# Shaping a nanobody against an AraC family regulator

The target is an AraC family transcriptional regulator from Nostoc sp., possibly a single domain of it.

Target sequence: MGRSLYFRPNEIQRLHHAKAILNQTLHNPPSLLNLAKEIGLNDFKLKRGFREVFGTTVFGYVQSLRLEQAQRLLRDTNFTVAEISSQVGYESIGHFRYLFKRQFGITPREYRQQKYL

Starting nanobody: QVQLVESGGGLVQAGDSLRLSCAASGRTVSFLGMGWFRQAPGKERERVASILWRVGSTDYADSVKGRFTISRDNAKRTLYLQMNTLKPEDTAVYYCAALLNDGTRYWGQGTQVTVSS

The two are predicted to dock like this:
Amino acid sequence: MGRSLYFRPNEIQRLHHAKAILNQTLHNPPSLLNLAKEIGLNDFKLKRGFREVFGTTVFGYVQSLRLEQAQRLLRDTNFTVAEISSQVGYESIGHFRYLFKRQFGITPREYRQQKYL
Amino acid sequence: QVQLVESGGGLVQAGDSLRLSCAASGRTVSFLGMGWFRQAPGKERERVASILWRVGSTDYADSVKGRFTISRDNAKRTLYLQMNTLKPEDTAVYYCAALLNDGTRYWGQGTQVTVSS
Repeated sequence: MGRSLYFRPNEIQRLHHAKAILNQTLHNPPSLLNLAKEIGLNDFKLKRGFREVFGTTVFGYVQSLRLEQAQRLLRDTNFTVAEISSQVGYESIGHFRYLFKRQFGITPREYRQQKYL
Repeated sequence: QVQLVESGGGLVQAGDSLRLSCAASGRTVSFLGMGWFRQAPGKERERVASILWRVGSTDYADSVKGRFTISRDNAKRTLYLQMNTLKPEDTAVYYCAALLNDGTRYWGQGTQVTVSS
């Protein structure tokens, strides 16, 4: 019986609230401490609960969200890779390019060029 | 639900200036970007200007570069288009558009701009 890892229904609702906050703060998400305070959980419950409920860390979720939004901007706009990386919250374009390629298998430039073929 | 309401259109003489506004209302939303489009009678809708919402980077159609300026007021959730040195060929219905974080796109109802010679 793995019941010691289960969260109460109100705690699960607070974790969904945390996810909604992250979805709305694309460029500048709250720190783990501030997110925990806002939803009414401690750091431990936030970190563990988020992984248990959503299958990823808070950090991993924010990264995935930023990269998916960058993909949409690459597809739908003519802004440069540098402008898009800054828009979604990255300060280092090199770090952004690395993470994008790691997640999607191609660079932001390569991704954009595919839509024109 | 997000609603976009354009204003500031009207009848002006060639060489005049006009300022369009687009107010966003509804639930709290995170914009990736916003833009102005226009459609003249019998023609397809074309992009005029775009802005990345957070970082403020701008992009313009060649036909309006140097004459039009897009800007935004994040606190008022309002997009602007300053149109200088207007020409009869700028006559069109001008539409505001928003691209949200989830990829959803919203359009306003449009505002008529008429430039007489």

The site spans target residues N23 to H27 and L65 to Q87, covering parts of helices and their adjoining loops. Numbering runs sequentially along each chain, not by an antibody scheme. Every structure and outcome here is a model's prediction, untested by experiment.

Each step swaps nanobody residues in the current lead, the best design so far. The first lead is the starting nanobody, which the model cannot place confidently on the target.

## Step 1. G103D

Problem: What does G103D, which adds a negative charge to CDR3, do?

Solution: It is expected to hurt, and is dropped. Neither version has a reliable pose, so contacts cannot say why.

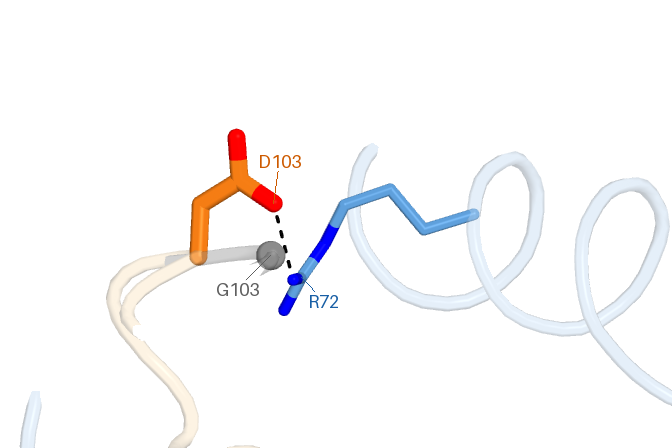
G103D near target R72, with the old side chain gray, the new one orange and target residues blue. The close-ups each come from a single predicted structure, whose polar contacts are dashed; the text goes by what most predictions agree on, which may be fewer bonds.

## Step 2. S50V/G103R

Problem: How does S50V/G103R, in CDR2 and CDR3, compare with the start?

Solution: The pair is expected to hurt, so the start remains the current lead. The pose is still uncertain, and neither swap can be singled out.

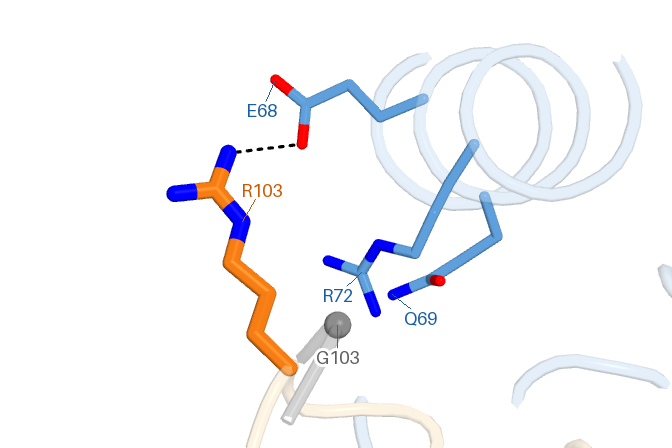
G103R with target E68, Q69 and R72.

## Step 3. I51M

Problem: What follows from I51M, an unbranched side chain in CDR2?

Solution: This swap is expected to help and is kept. The nanobody now settles into a pose, with M51 just grazing target F79. So faint a contact hardly explains the gain; methionine may instead change how CDR2 is supported.

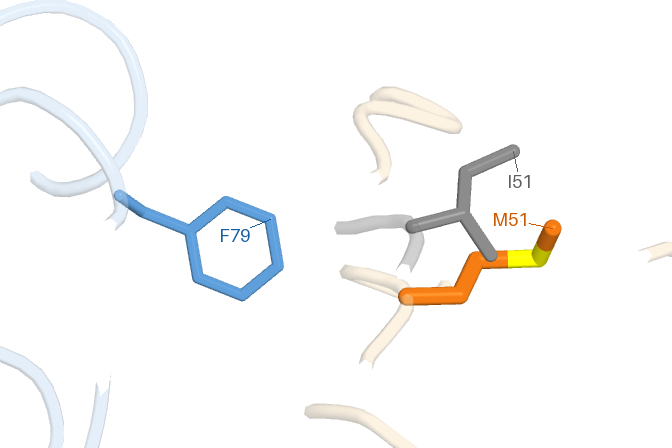
I51M beside target F79.

## Step 4. L32V/L99Y

Problem: How does L32V/L99Y, smaller in CDR1 and larger in CDR3, fare?

Solution: The combination is expected to hurt and is discarded. V32 keeps leucine's packing against target Q69 and L73 and its backbone hydrogen bond to Q87, adding packing there too. Y99 lies against target D76, whereas L99 rested on R72. That shift could be the cost, but the swaps are not separated.

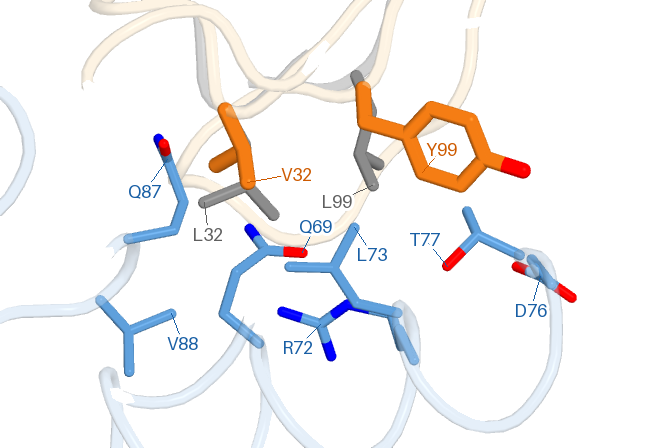
L32V/L99Y with target Q69, R72, L73, D76 and Q87.

## Step 5. S50A

Problem: What happens when S50A removes a hydroxyl from CDR2?

Solution: It is expected to help, and joins M51 in the current lead. Both serine and alanine sit against target F79. A plain methyl probably suits that aromatic ring better than a hydroxyl that is costly to bury.

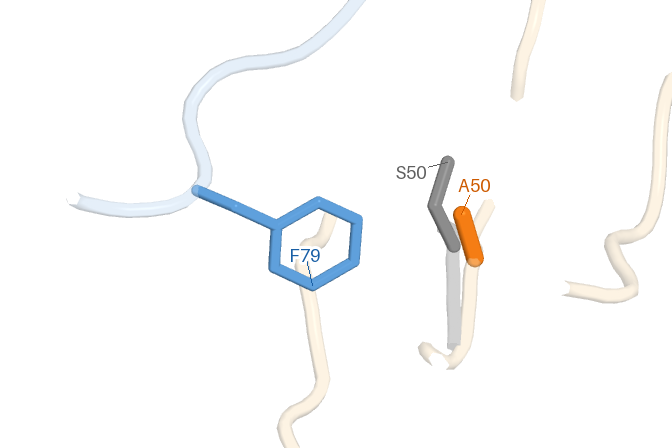
S50A next to target F79.

## Step 6. F31I

Problem: What comes of replacing a CDR1 ring through F31I?

Solution: The swap is expected to hurt badly and is rejected. F31 only brushes target Q87, and I31 makes no lasting contact. Elsewhere, binder S30 loses its hold on target Q24 and binder D59 its hydrogen bond to target N78, while binder N101 gains contacts with target Q69 and R72. The ring may brace CDR1.

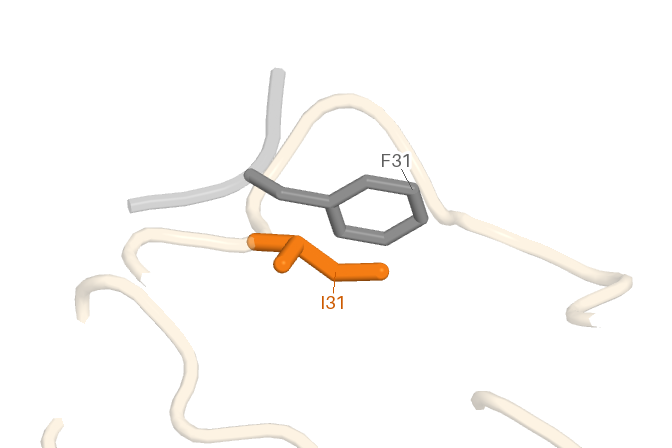
F31I, with no target residue close enough to draw.

## Step 7. G103A

Problem: How does G103A, a single added methyl in CDR3, perform?

Solution: It is expected to hurt greatly, so glycine stays. G103 lightly touches target Q69 and R72; with alanine, the pose becomes unreliable. Together with steps 1 and 2, this suggests the loop needs glycine's flexibility or small size.

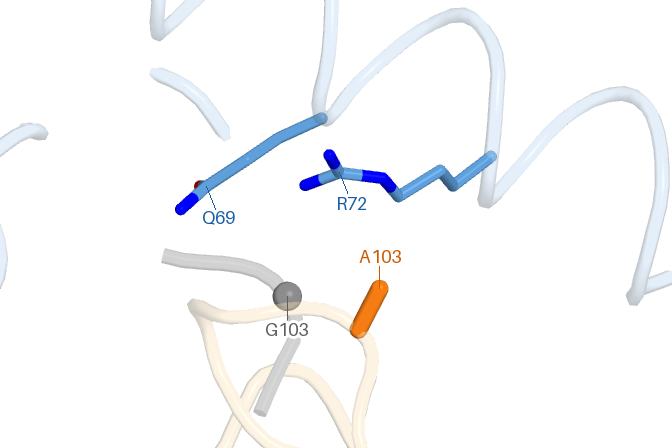
G103A near target Q69 and R72.

## Step 8. N101P

Problem: What is the effect of stiffening CDR3 with N101P?

Solution: Proline is expected to hurt considerably and is not kept. N101 hydrogen-bonds to the backbone of target N23 and rests on L26. P101 trades these for backbone hydrogen bonds to target Q69 and R72. Binder S30 also stops packing on target Q24, and binder D59 lets go of target N78. Asparagine's amide appears to anchor the loop in a way proline cannot.

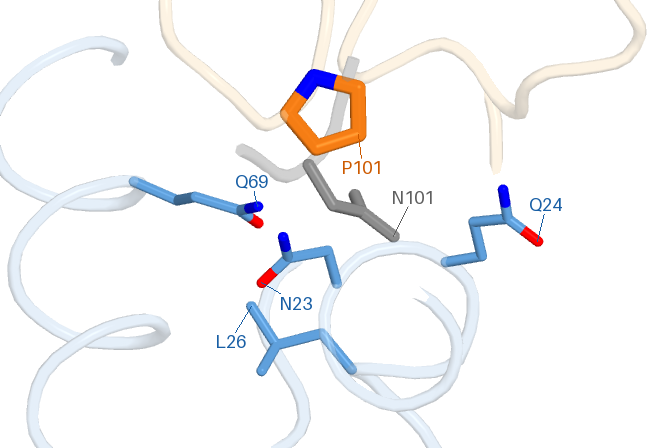
N101P with target N23, Q24, L26 and Q69.

## Step 9. S30T/N101P

Problem: How does S30T/N101P, spanning CDR1 and CDR3, compare with the current lead?

Solution: This pair is also expected to hurt badly and is dropped. S30 packs and hydrogen-bonds with target Q24, which T30 merely skims. P101 again exchanges target N23 and L26 for a backbone bond to Q69, and binder D59 again releases target N78. Proline alone is already costly, so threonine's share is unclear.

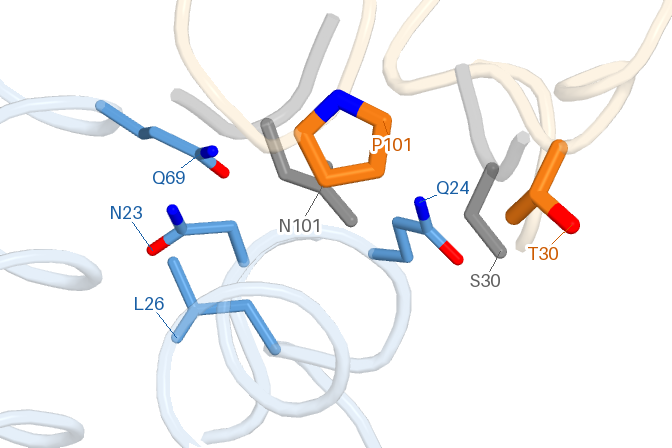
S30T/N101P with target N23, Q24, L26 and Q69.

## Step 10. W53F

Problem: Where does W53F, a smaller aromatic in CDR2, lead?

Solution: It is expected to hurt sharply, and tryptophan is retained. Either ring makes only glancing contact with target Q87. However, neighboring binder L52 loses its packing against target E83. Binder N101 gains a backbone bond to target Q69 and binder R105 leaves the like-charged target R72, evidently without compensating. Tryptophan may hold CDR2 in shape.

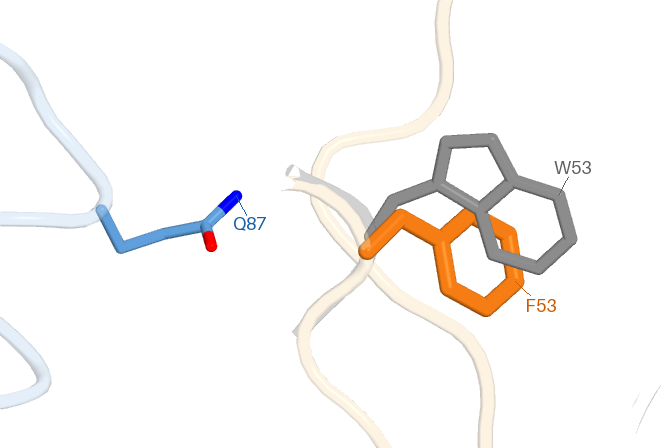
W53F near target Q87.

## Step 11. L32T

Problem: What does L32T, a small polar residue in CDR1, bring?

Solution: Threonine is expected to help and is carried forward. It preserves leucine's contacts with target Q69, L73 and Q87, while adding a hydrogen bond to Q69 and packing against Q87. Binder L99 shifts from target R72 to Q69, the backbones of binder L100 and N101 both bond to Q69, and binder R105 moves away from target R72. With a methyl and a hydroxyl, threonine seems to suit this spot where leucine meets glutamines.

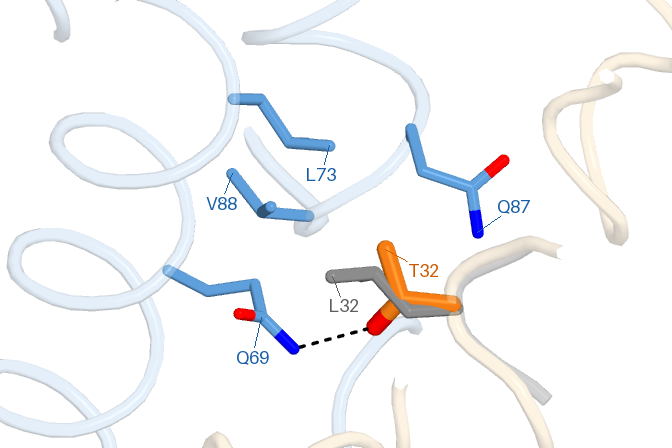
L32T among target Q69, L73, Q87 and V88.

## Step 12. S57H

Problem: How does S57H, which puts a ring into CDR2, turn out?

Solution: It is expected to hurt severely and is set aside. S57 nestles against target F79 and E83 and hydrogen-bonds to E83. With histidine, no dependable pose remains, probably because the ring cannot fit where the small hydroxyl does.

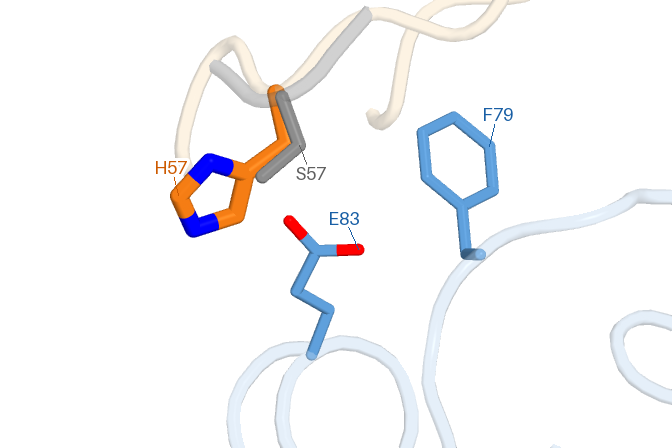
S57H beside target F79 and E83.

## Step 13. D102Y

Problem: What results from D102Y, an acid exchanged for an aromatic in CDR3?

Solution: The swap is expected to hurt a great deal, so aspartate stays. D102 sits loosely by target N23, L65, Q69 and R72. Y102 packs against N23, but binder D59 loses its bond to the backbone of target N78. The contacts explain little, though a negative charge near target R72 may be useful.

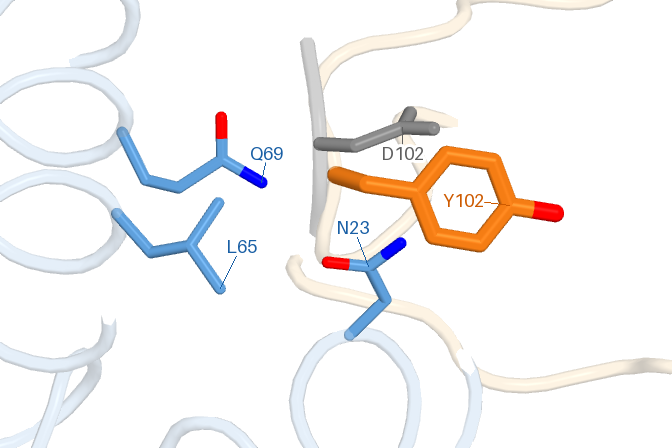
D102Y with target N23, L65 and Q69.

## Step 14. A50W/L52F

Problem: How do two aromatics in CDR2, A50W/L52F, affect the design?

Solution: Together they are expected to hurt heavily, and both are dropped. A50 rests on target F79, and L52 fits among target L73, F79, E83 and Q87. The variant cannot be placed with confidence. Crowding is likely, though either ring could be responsible.

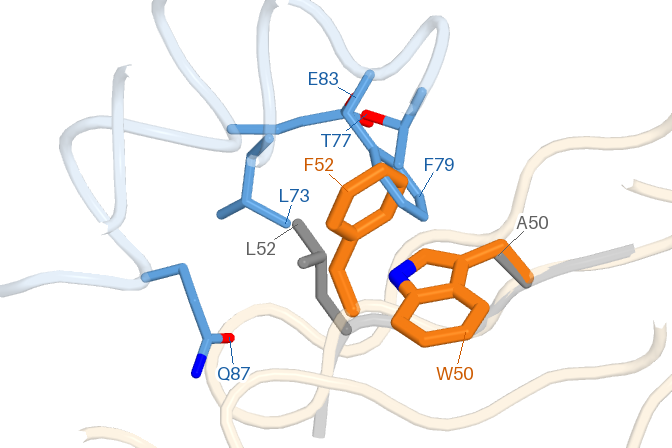
A50W/L52F laid onto the earlier design's pose, with target L73, T77, F79, E83 and Q87.

## Step 15. G33V/R54T

Problem: What does G33V/R54T, in CDR1 and CDR2, do to the current lead?

Solution: The pair is expected to help, and both swaps are kept. G33 has no stable contact, whereas V33 packs against target L73, a natural hydrophobic match. T54 gives up arginine's hydrogen bond to target H27 but still rests against it, and adds a side-chain hydrogen bond to target Q87 alongside the backbone one. Binder L99 also regains target R72. Either swap, or both, may supply the gain.

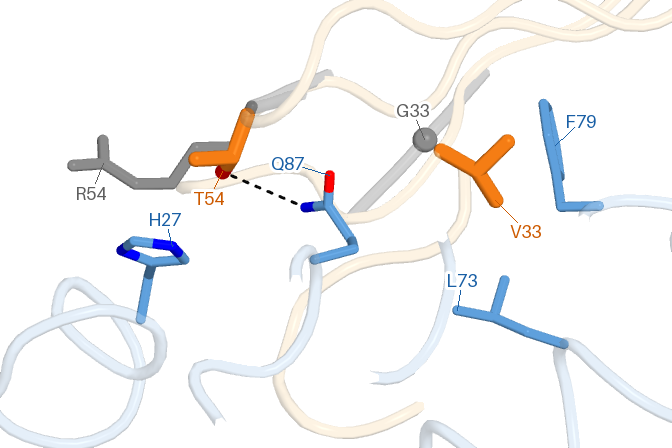
G33V/R54T with target H27, L73, F79 and Q87.

## Step 16. T32R/W53Y

Problem: What is the outcome of T32R/W53Y, in CDR1 and CDR2?

Solution: It is expected to hurt badly and is not adopted. T32 is closely engaged with target Q69, L73 and Q87, while W53 only grazes Q87. The variant has no trustworthy pose. Arginine may be too long, and tyrosine may repeat the problem of step 10, but neither is tested alone.

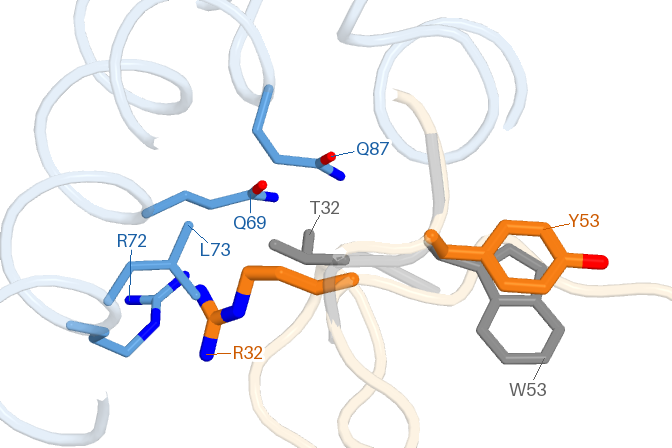
T32R/W53Y with target Q69, R72, L73 and Q87.

## What this target wants

The best design is that of step 15, carrying L32T/G33V/S50A/I51M/R54T. It is predicted to be far better than the start, with a confidently modelled interface.

Final nanobody: QVQLVESGGGLVQAGDSLRLSCAASGRTVSFTVMGWFRQAPGKERERVAAMLWTVGSTDYADSVKGRFTISRDNAKRTLYLQMNTLKPEDTAVYYCAALLNDGTRYWGQGTQVTVSS

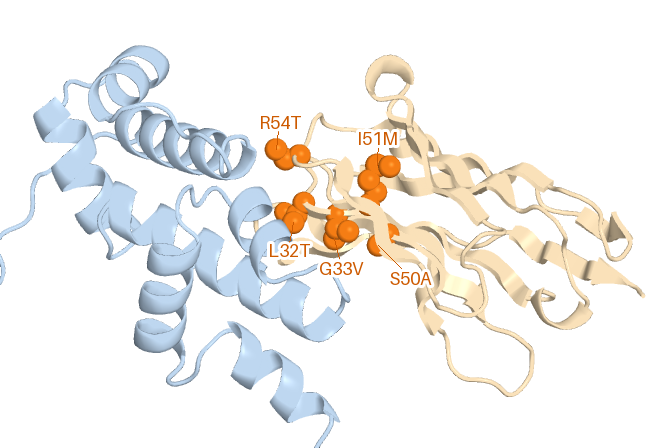
The final complex, with the target pale blue, the binder pale orange and side chains that differ from the start as orange spheres.

The predictions favor compact nonpolar side chains over target L73 and F79, supplied by binder V33, A50 and L52, with V55 against target S86 and Q87. Around this patch they favor small hydroxyl residues: binder S30 for target Q24, T32 for Q69, T54 for Q87 and S57 for E83.

In CDR3, binder N101 links target N23, L26 and Q69, with binder L99 and L100 also engaging Q69. Target D76 takes a salt bridge from binder R105, despite the like-charged target R75 nearby, and a hydrogen bond to its backbone from binder framework residue R47.

The predictions also favor keeping binder F31, M51, W53, D102 and G103, although they contact the target only lightly. They argue against proline at binder position 101 and against bulky rings in CDR2 facing target F79.